Student: The target is an SCP2 sterol-binding domain-containing protein from Myxococcia.

Target sequence: MVKTVQEAFDAMPAAFQPQEARGLTVAYQFEISGEGGGEWYVDVRDGALTVARGRHPKPDVVFRATAENYLGIATGRINNAMAAVTGKIKIEGSMLTAMKLQKIFKR

Starting nanobody: EVQLVESGGGLVQPGGSLRLSCAASGYTLDDYVHGWYRQAPGKGREFVAAILKGYPPEYADSVKGRFTISRDNSKNTVYLQMNSLRAEDTAVYYCAALPSSGSFLFYWGQGTQVTVSS

In silico complex, binder last:
């Protein structure tokens, strides 16, 4: 059970679907504010995954959310589409590229 | 395919009311989040209200208590009831839809003008 932002990112490798990431080279930056927040990035290079704390040098997409909202999204307590519509998660960069994240990782 | 058409905009005095409609086609309302956004001259598009089946409606703080979002499945239409209108509510209002799961893109209407002026 995921209870912290760090635990949410730690769970990503087990959810990774390399077959959905074939031919994809993309970097996602996460800027999580508030208690338990921080910076993480997810780098996908042709089926290879890196999840790390810190800042990617050249992200394609930046996600911004509070820790509380991000945890709600990650655990399914907050509907993803409602979060996007209401601004609980902010997305900088291509929306199409941002949506590829949903395909790369198991729900 | 998916189409959204806004209507109901117009010129209204401060304190007045308008009801905006968003007629949807190409899908059923229950599987989509619907939102209203607005864009005033020289400003970015800002969130106004959102609705999804099974969830409470959500509103921007600037419109809480004055605006109400609703849906009518029989007419495949989403509404925004706007009461106690103010000059700062003047904007082009856009209806938007996003599938509640597996989403790739927002769908947008063309917008309807609301002008609040004495």
């Amino acid at each position: 059970m995921v209870k912290t932002v760090q635990e949410a990112f730690d769970a990503m490798p087990a959810a990774f679907q390399p077959q959905e990431a074939r031919g994809l080279t993309v970097a996602y930056q996460f800027e999580i504010s508030g208690e338990g927040g921080g910076e993480w990035y997810v780098d996908v290079r042709d089926g290879a995954l890196t999840v790390a704390r810190g800042r990617h040098p050249k992200p394609d997409v930046v996600f911004r959310a509070t820790a509380e909202n991000y945890l709600g999204i990650a655990t399914g307590r907050i509907n993803n589409a409602m979060a996007a519509v209401t601004g609980k998660i902010k997305i900088e960069g291509s929306m199409l590229t941002a949506m590829k994240l949903q395909k790369i990782f198991k729900r | 395919e998916v189409q959204l058409v806004e209507s109901g905009g117009g010129l209204v005095q401060p304190g007045g009311s308008l009801r905006l409609s968003c007629a949807a086609s190409g899908y059923t309302l229950d599987d989509y989040v619907h939102g209203w956004y607005r864009q005033a001259p020289g400003k970015g598009r800002e969130f106004v209200a959102a609705i999804l089946k099974g969830y409470p409606p959500e509103y921007a703080d600037s419109v809480k208590g004055r605006f109400t979002i609703s849906r009518d499945n029989s007419k495949n239409t989403v509404y925004l009831q706007m009461n106690s209108l103010r000059a700062e509510d003047t904007a082009v209002y856009y209806c938007a839809a996003l599938p509640s799961s597996g989403s790739f893109l927002f769908y947008w209407g063309q917008g309807t003008q609301v002008t609040v002026s004495s």

Tutor: All structures and binding outcomes here are computed predictions, not measurements.

Student: Numbering each chain sequentially, what happens with the binder edits P to L at position 56 and L to K at position 98?

Tutor: They are expected to hurt, so the start remains the parent sequence. Binder P56 only grazes target M82, but L98 rests against target A81 and V85. The variant has no reliable pose, though placing a charge on that nonpolar patch is plausibly costly.

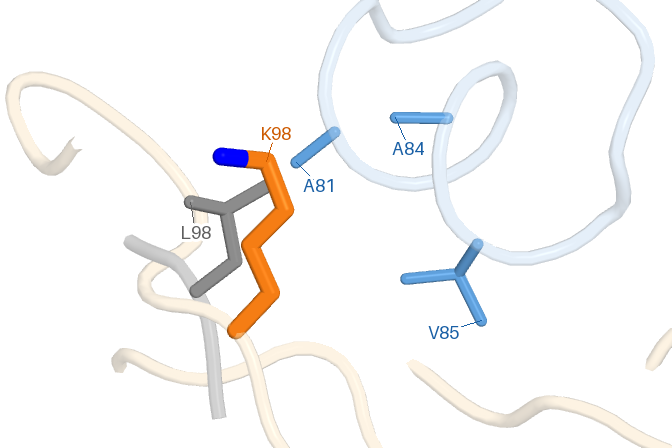
L to K at position 98 near target A81, A84 and V85, with the old side chain gray, the new one orange and target residues blue. The close-ups each come from a single predicted structure, whose polar contacts are dashed; the description keeps to bonds found in a majority of the models.

Student: What about P to D at position 99 with S to P at position 100?

Tutor: The predicted effect is negative, and neither stays. Both original CDR3 residues lightly brush the target around A81. Moving a proline could reshape the loop, but no dependable pose shows this.

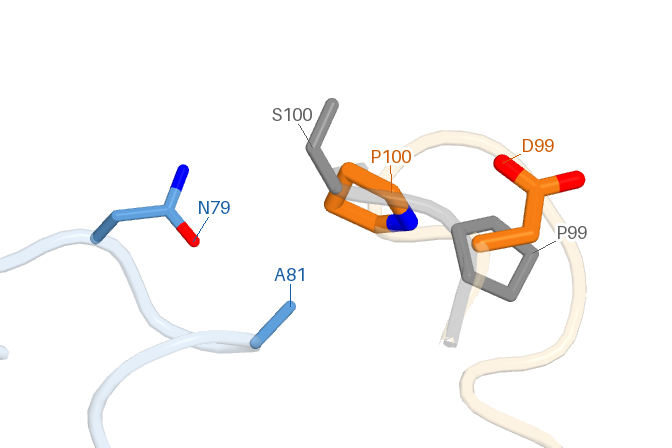
P to D at position 99 and S to P at position 100, overlaid on the earlier pose beside target N79 and A81.

Student: And V to F at position 33 with S to Y at position 100?

Tutor: This variant scores far below the parent sequence. V33, in CDR1, nestles against target A81, M82 and V85, where a ring may not fit. The variant cannot be placed confidently, and the tyrosine could also be responsible.

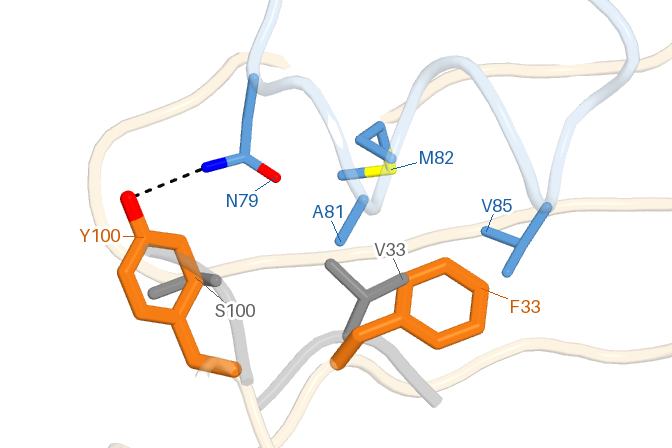
V to F at position 33 and S to Y at position 100, with target N79, A81, M82 and V85.

Student: How about L to V at position 98 and F to Y at position 104?

Tutor: The pair is expected to help and enters the parent sequence. Binder V98 still meets target A81 and V85. Where F104 lies against target M99, Y104 reaches target F63, A84, I91 and A98. Binder E58 also gains contact with target M82, and the binder's G102 backbone hydrogen-bonds to target Q102. A better-seated ring may explain the gain, although neither edit is isolated.

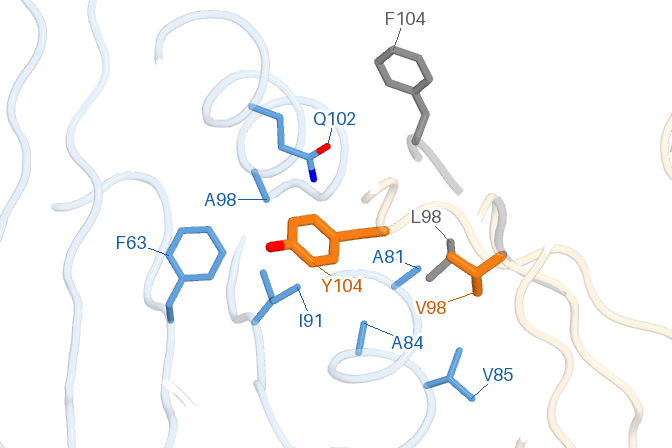
L to V at position 98 and F to Y at position 104, with the old binder overlaid on the new pose near target F63, A81, A84, V85, I91 and A98.

Student: What do P to Y at position 99 and L to I at position 105 do?

Tutor: Their predicted effect is positive, and both carry forward. Binder position 99 still only brushes target A81. L105 skims target M99, whereas I105 packs against target M95 and M99, so its branching may suit those flexible, nonpolar methionines. Binder Y104 also trades contact with target F63 for a hydrogen bond to target N80.

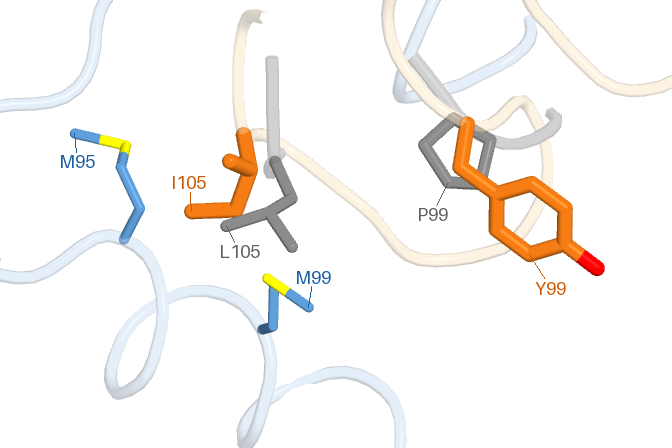
P to Y at position 99 and L to I at position 105, with target M95 and M99.

Student: And L to Y at position 52 with Y to N at position 104?

Tutor: That is predicted to be strongly deleterious, so both are dropped. Binder L52 touches target N79, while Y104 lies among target N80, A84, I91, M95, A98 and M99. No reliable pose emerges, but small, polar asparagine probably cannot fill that largely hydrophobic pocket.

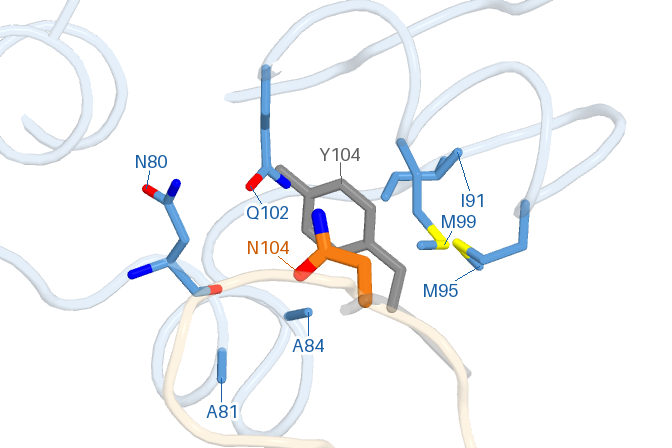
Y to N at position 104, near target N80, A84, I91, M95 and M99.

Student: What about S to R at position 100 with Y to F at position 104?

Tutor: It scores below the parent sequence. Binder R100 keeps serine's backbone hydrogen bond to target N79. F104 stays in the pocket but has no hydroxyl to bond with target N80, and both it and binder I105 lose target M95. Those losses may account for the decline.

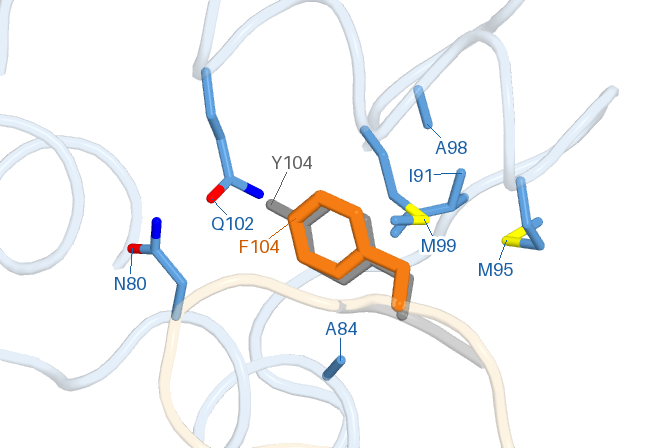
Y to F at position 104, among target N80, A84, I91, M95, A98 and M99.

Student: How do A to Q at position 50 and G to F at position 102 fare?

Tutor: They are expected to hurt badly. Binder A50 sits against target M82, and binder G102 lies at the edge of target M99 and Q102. Either larger side chain could crowd the interface, though there is no trustworthy pose to check.

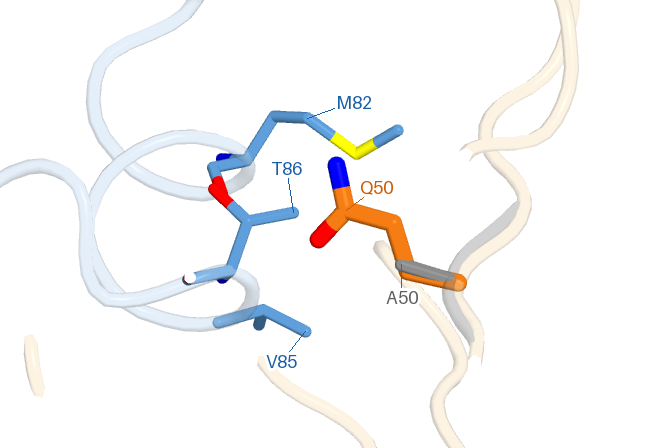
A to Q at position 50, overlaid on the earlier pose near target M82, V85 and T86.

Student: And L to I at position 29 with Y to L at position 55?

Tutor: This variant scores above the parent sequence and replaces it. Binder position 29, in CDR1, makes no lasting target contact either way. In CDR2, L55 gives up tyrosine's contact with target N79. The contacts do not explain this gain.

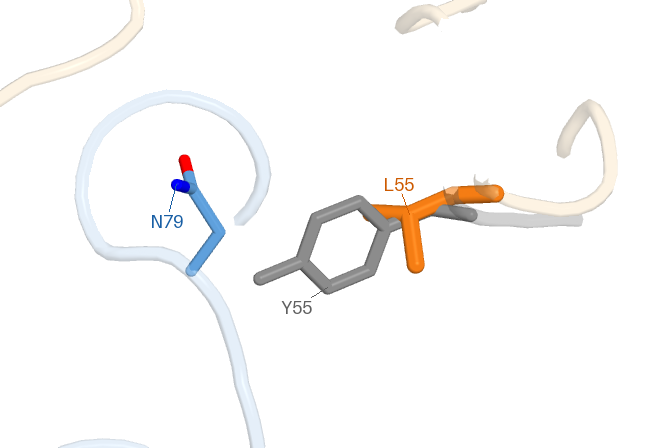
Y to L at position 55, beside target N79.

Student: What follows from G to A at position 102 with Y to F at position 104?

Tutor: The predicted effect is strongly negative. Binder A102 lacks glycine's backbone hydrogen bond to target Q102. F104 picks up target F63 and M99 but loses target M95 and the bond to N80. Extra nonpolar contact apparently cannot replace those polar anchors.

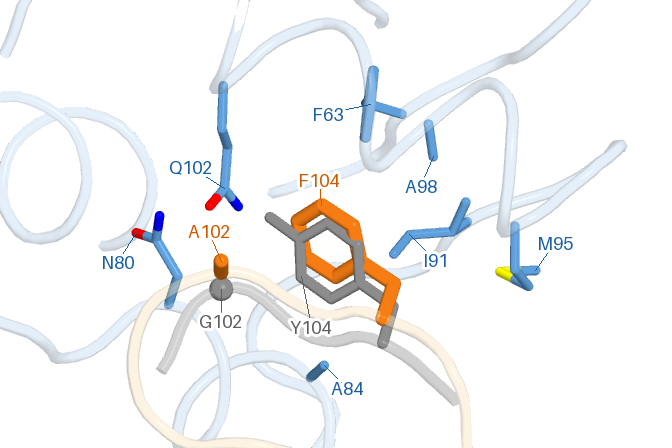
G to A at position 102 and Y to F at position 104, near target F63, N80, M95 and Q102.

Student: What if G to A at position 102 comes with S to P at position 100?

Tutor: That also scores far below the parent sequence. The backbone bonds from these positions to target Q102 and N79 disappear. Binder Y104 loses target N80, and V98 loses target A81, despite new packing elsewhere on target M82 and F63. Both edits restrict the backbone, which may shift CDR3 out of its favored shape.

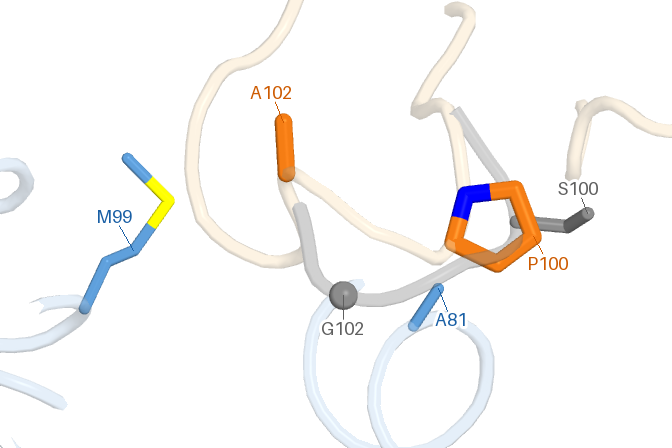
G to A at position 102 and S to P at position 100, with the old binder overlaid on the new pose near target A81 and M99.

Student: How about K to V at position 53 and I to L at position 105?

Tutor: Together they are predicted to be deleterious. Binder position 53 has no consistent target contact before or after. L105 only skims the methionines that isoleucine packs against, target M95 and M99, and binder G102 loses its bond to target Q102. This again suggests that shape matters at position 105.

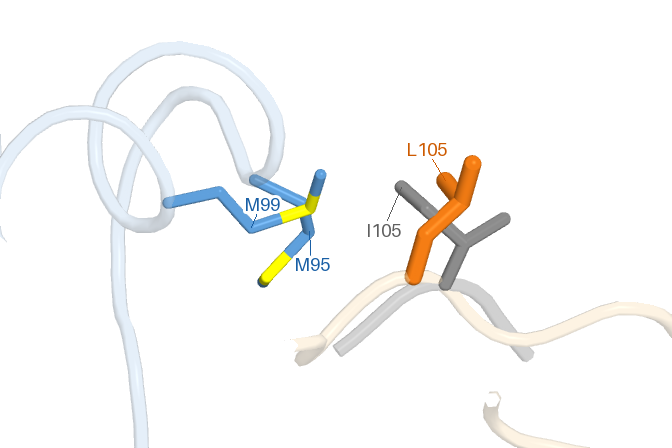
I to L at position 105, beside target M95 and M99.

Student: And P to L at position 56 with S to D at position 103?

Tutor: These are expected to hurt considerably. Binder position 56 still just grazes target M82. D103 makes fuller contact with target M99 than serine does, but binder Y104 loses target A98 and its bond to N80, while I105 loses target M95. A charge beside methionine may unsettle the neighboring loop.

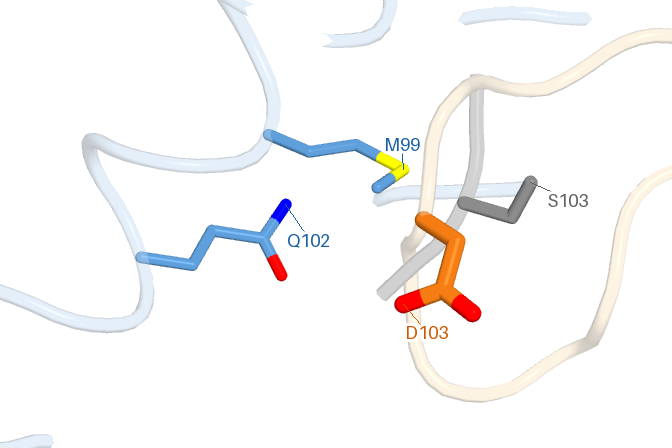
S to D at position 103, near target M99 and Q102.

Student: What about L to Y at position 52 with G to T at position 102?

Tutor: The variant scores far below the parent sequence. Binder Y52 has looser contact with target N79 than leucine has. T102 keeps the backbone bond to target Q102 and adds packing there, yet binder Y104 and I105 both lose target M95. Keeping that bond is apparently not enough.

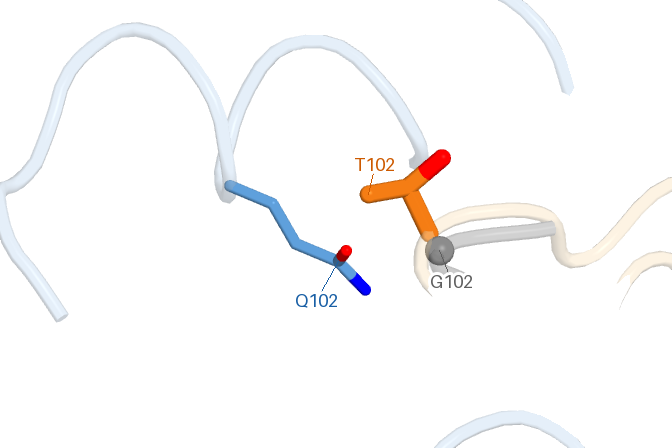
G to T at position 102, beside target Q102.

Student: How do I to K at position 51 and Y to W at position 104 compare?

Tutor: Their predicted effect is negative. Binder position 51 stays marginal to target M82. W104 occupies the pocket, adds target F63 and M99, and hydrogen-bonds to the target's N80 backbone, but it and binder I105 lose target M95. The larger ring may displace its neighbor, or the lysine may carry its own cost.

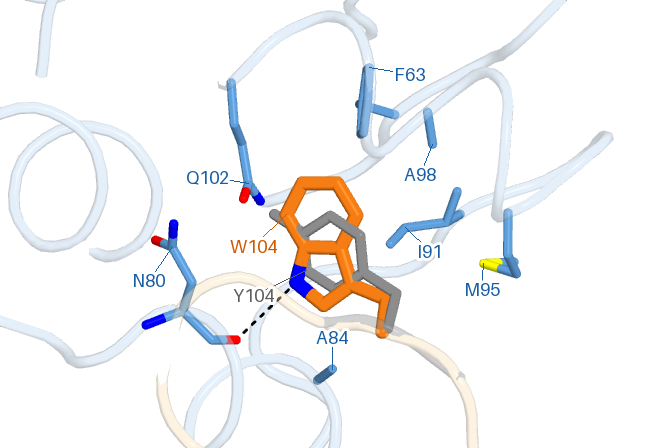
Y to W at position 104, among target F63, N80, A84, I91, M95 and A98.

Student: And Y to V at position 99 with I to F at position 105?

Tutor: The pair is predicted to be highly deleterious. Binder Y99 has little contact beyond brushing target A81, while I105 fits against target M95 and M99. Phenylalanine may be too bulky there, but without a credible pose that remains uncertain.

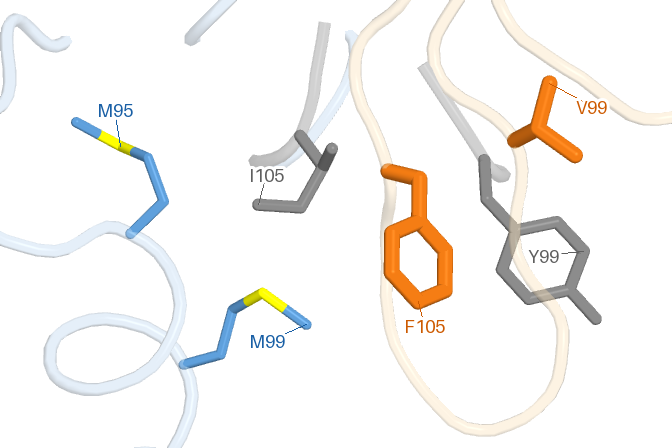
Y to V at position 99 and I to F at position 105, overlaid on the earlier pose near target M95 and M99.

Student: Which design is best overall?

Tutor: The parent sequence carrying I29, L55, V98, Y99, Y104 and I105. It scores far above the start, and its interface is confidently predicted.

Final sequence: EVQLVESGGGLVQPGGSLRLSCAASGYTIDDYVHGWYRQAPGKGREFVAAILKGLPPEYADSVKGRFTISRDNSKNTVYLQMNSLRAEDTAVYYCAAVYSSGSYIFYWGQGTQVTVSS

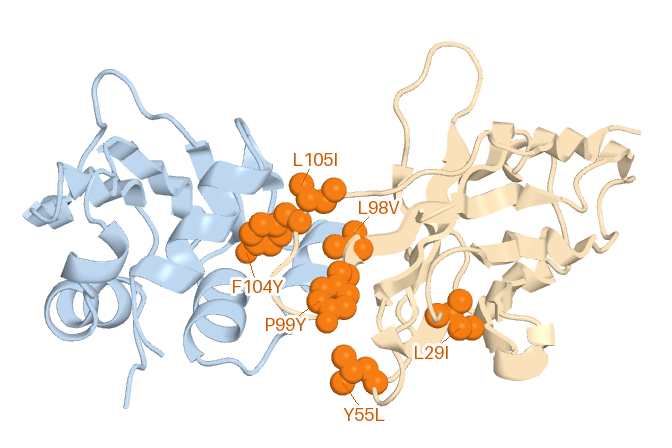
The whole complex, with the target pale blue, the binder pale orange and side chains that differ from the start as orange spheres.

Student: So what does this target want from a binder?

Tutor: The predictions favor nonpolar cover for the target helix bearing A81, M82 and V85, supplied by the binder's compact V33, A50 and V98 and aromatic Y37, F47 and F106. Binder Y37 also hydrogen-bonds to the target's V85 backbone, acidic E58 forms a salt bridge with target K88, and L52 rests on target N79.

In CDR3, they favor tyrosine at 104 to fill the pocket and bond to target N80, isoleucine at 105 against target M95 and M99, and small S100 and G102, whose backbones bond to target N79 and Q102.

They disfavor variants with bulk at binder positions 33, 50 or 52, charge at 98 or 103, proline at 100, or the tested replacements for G102, Y104 and I105. Because the edits come in pairs, each single-position preference remains an inference.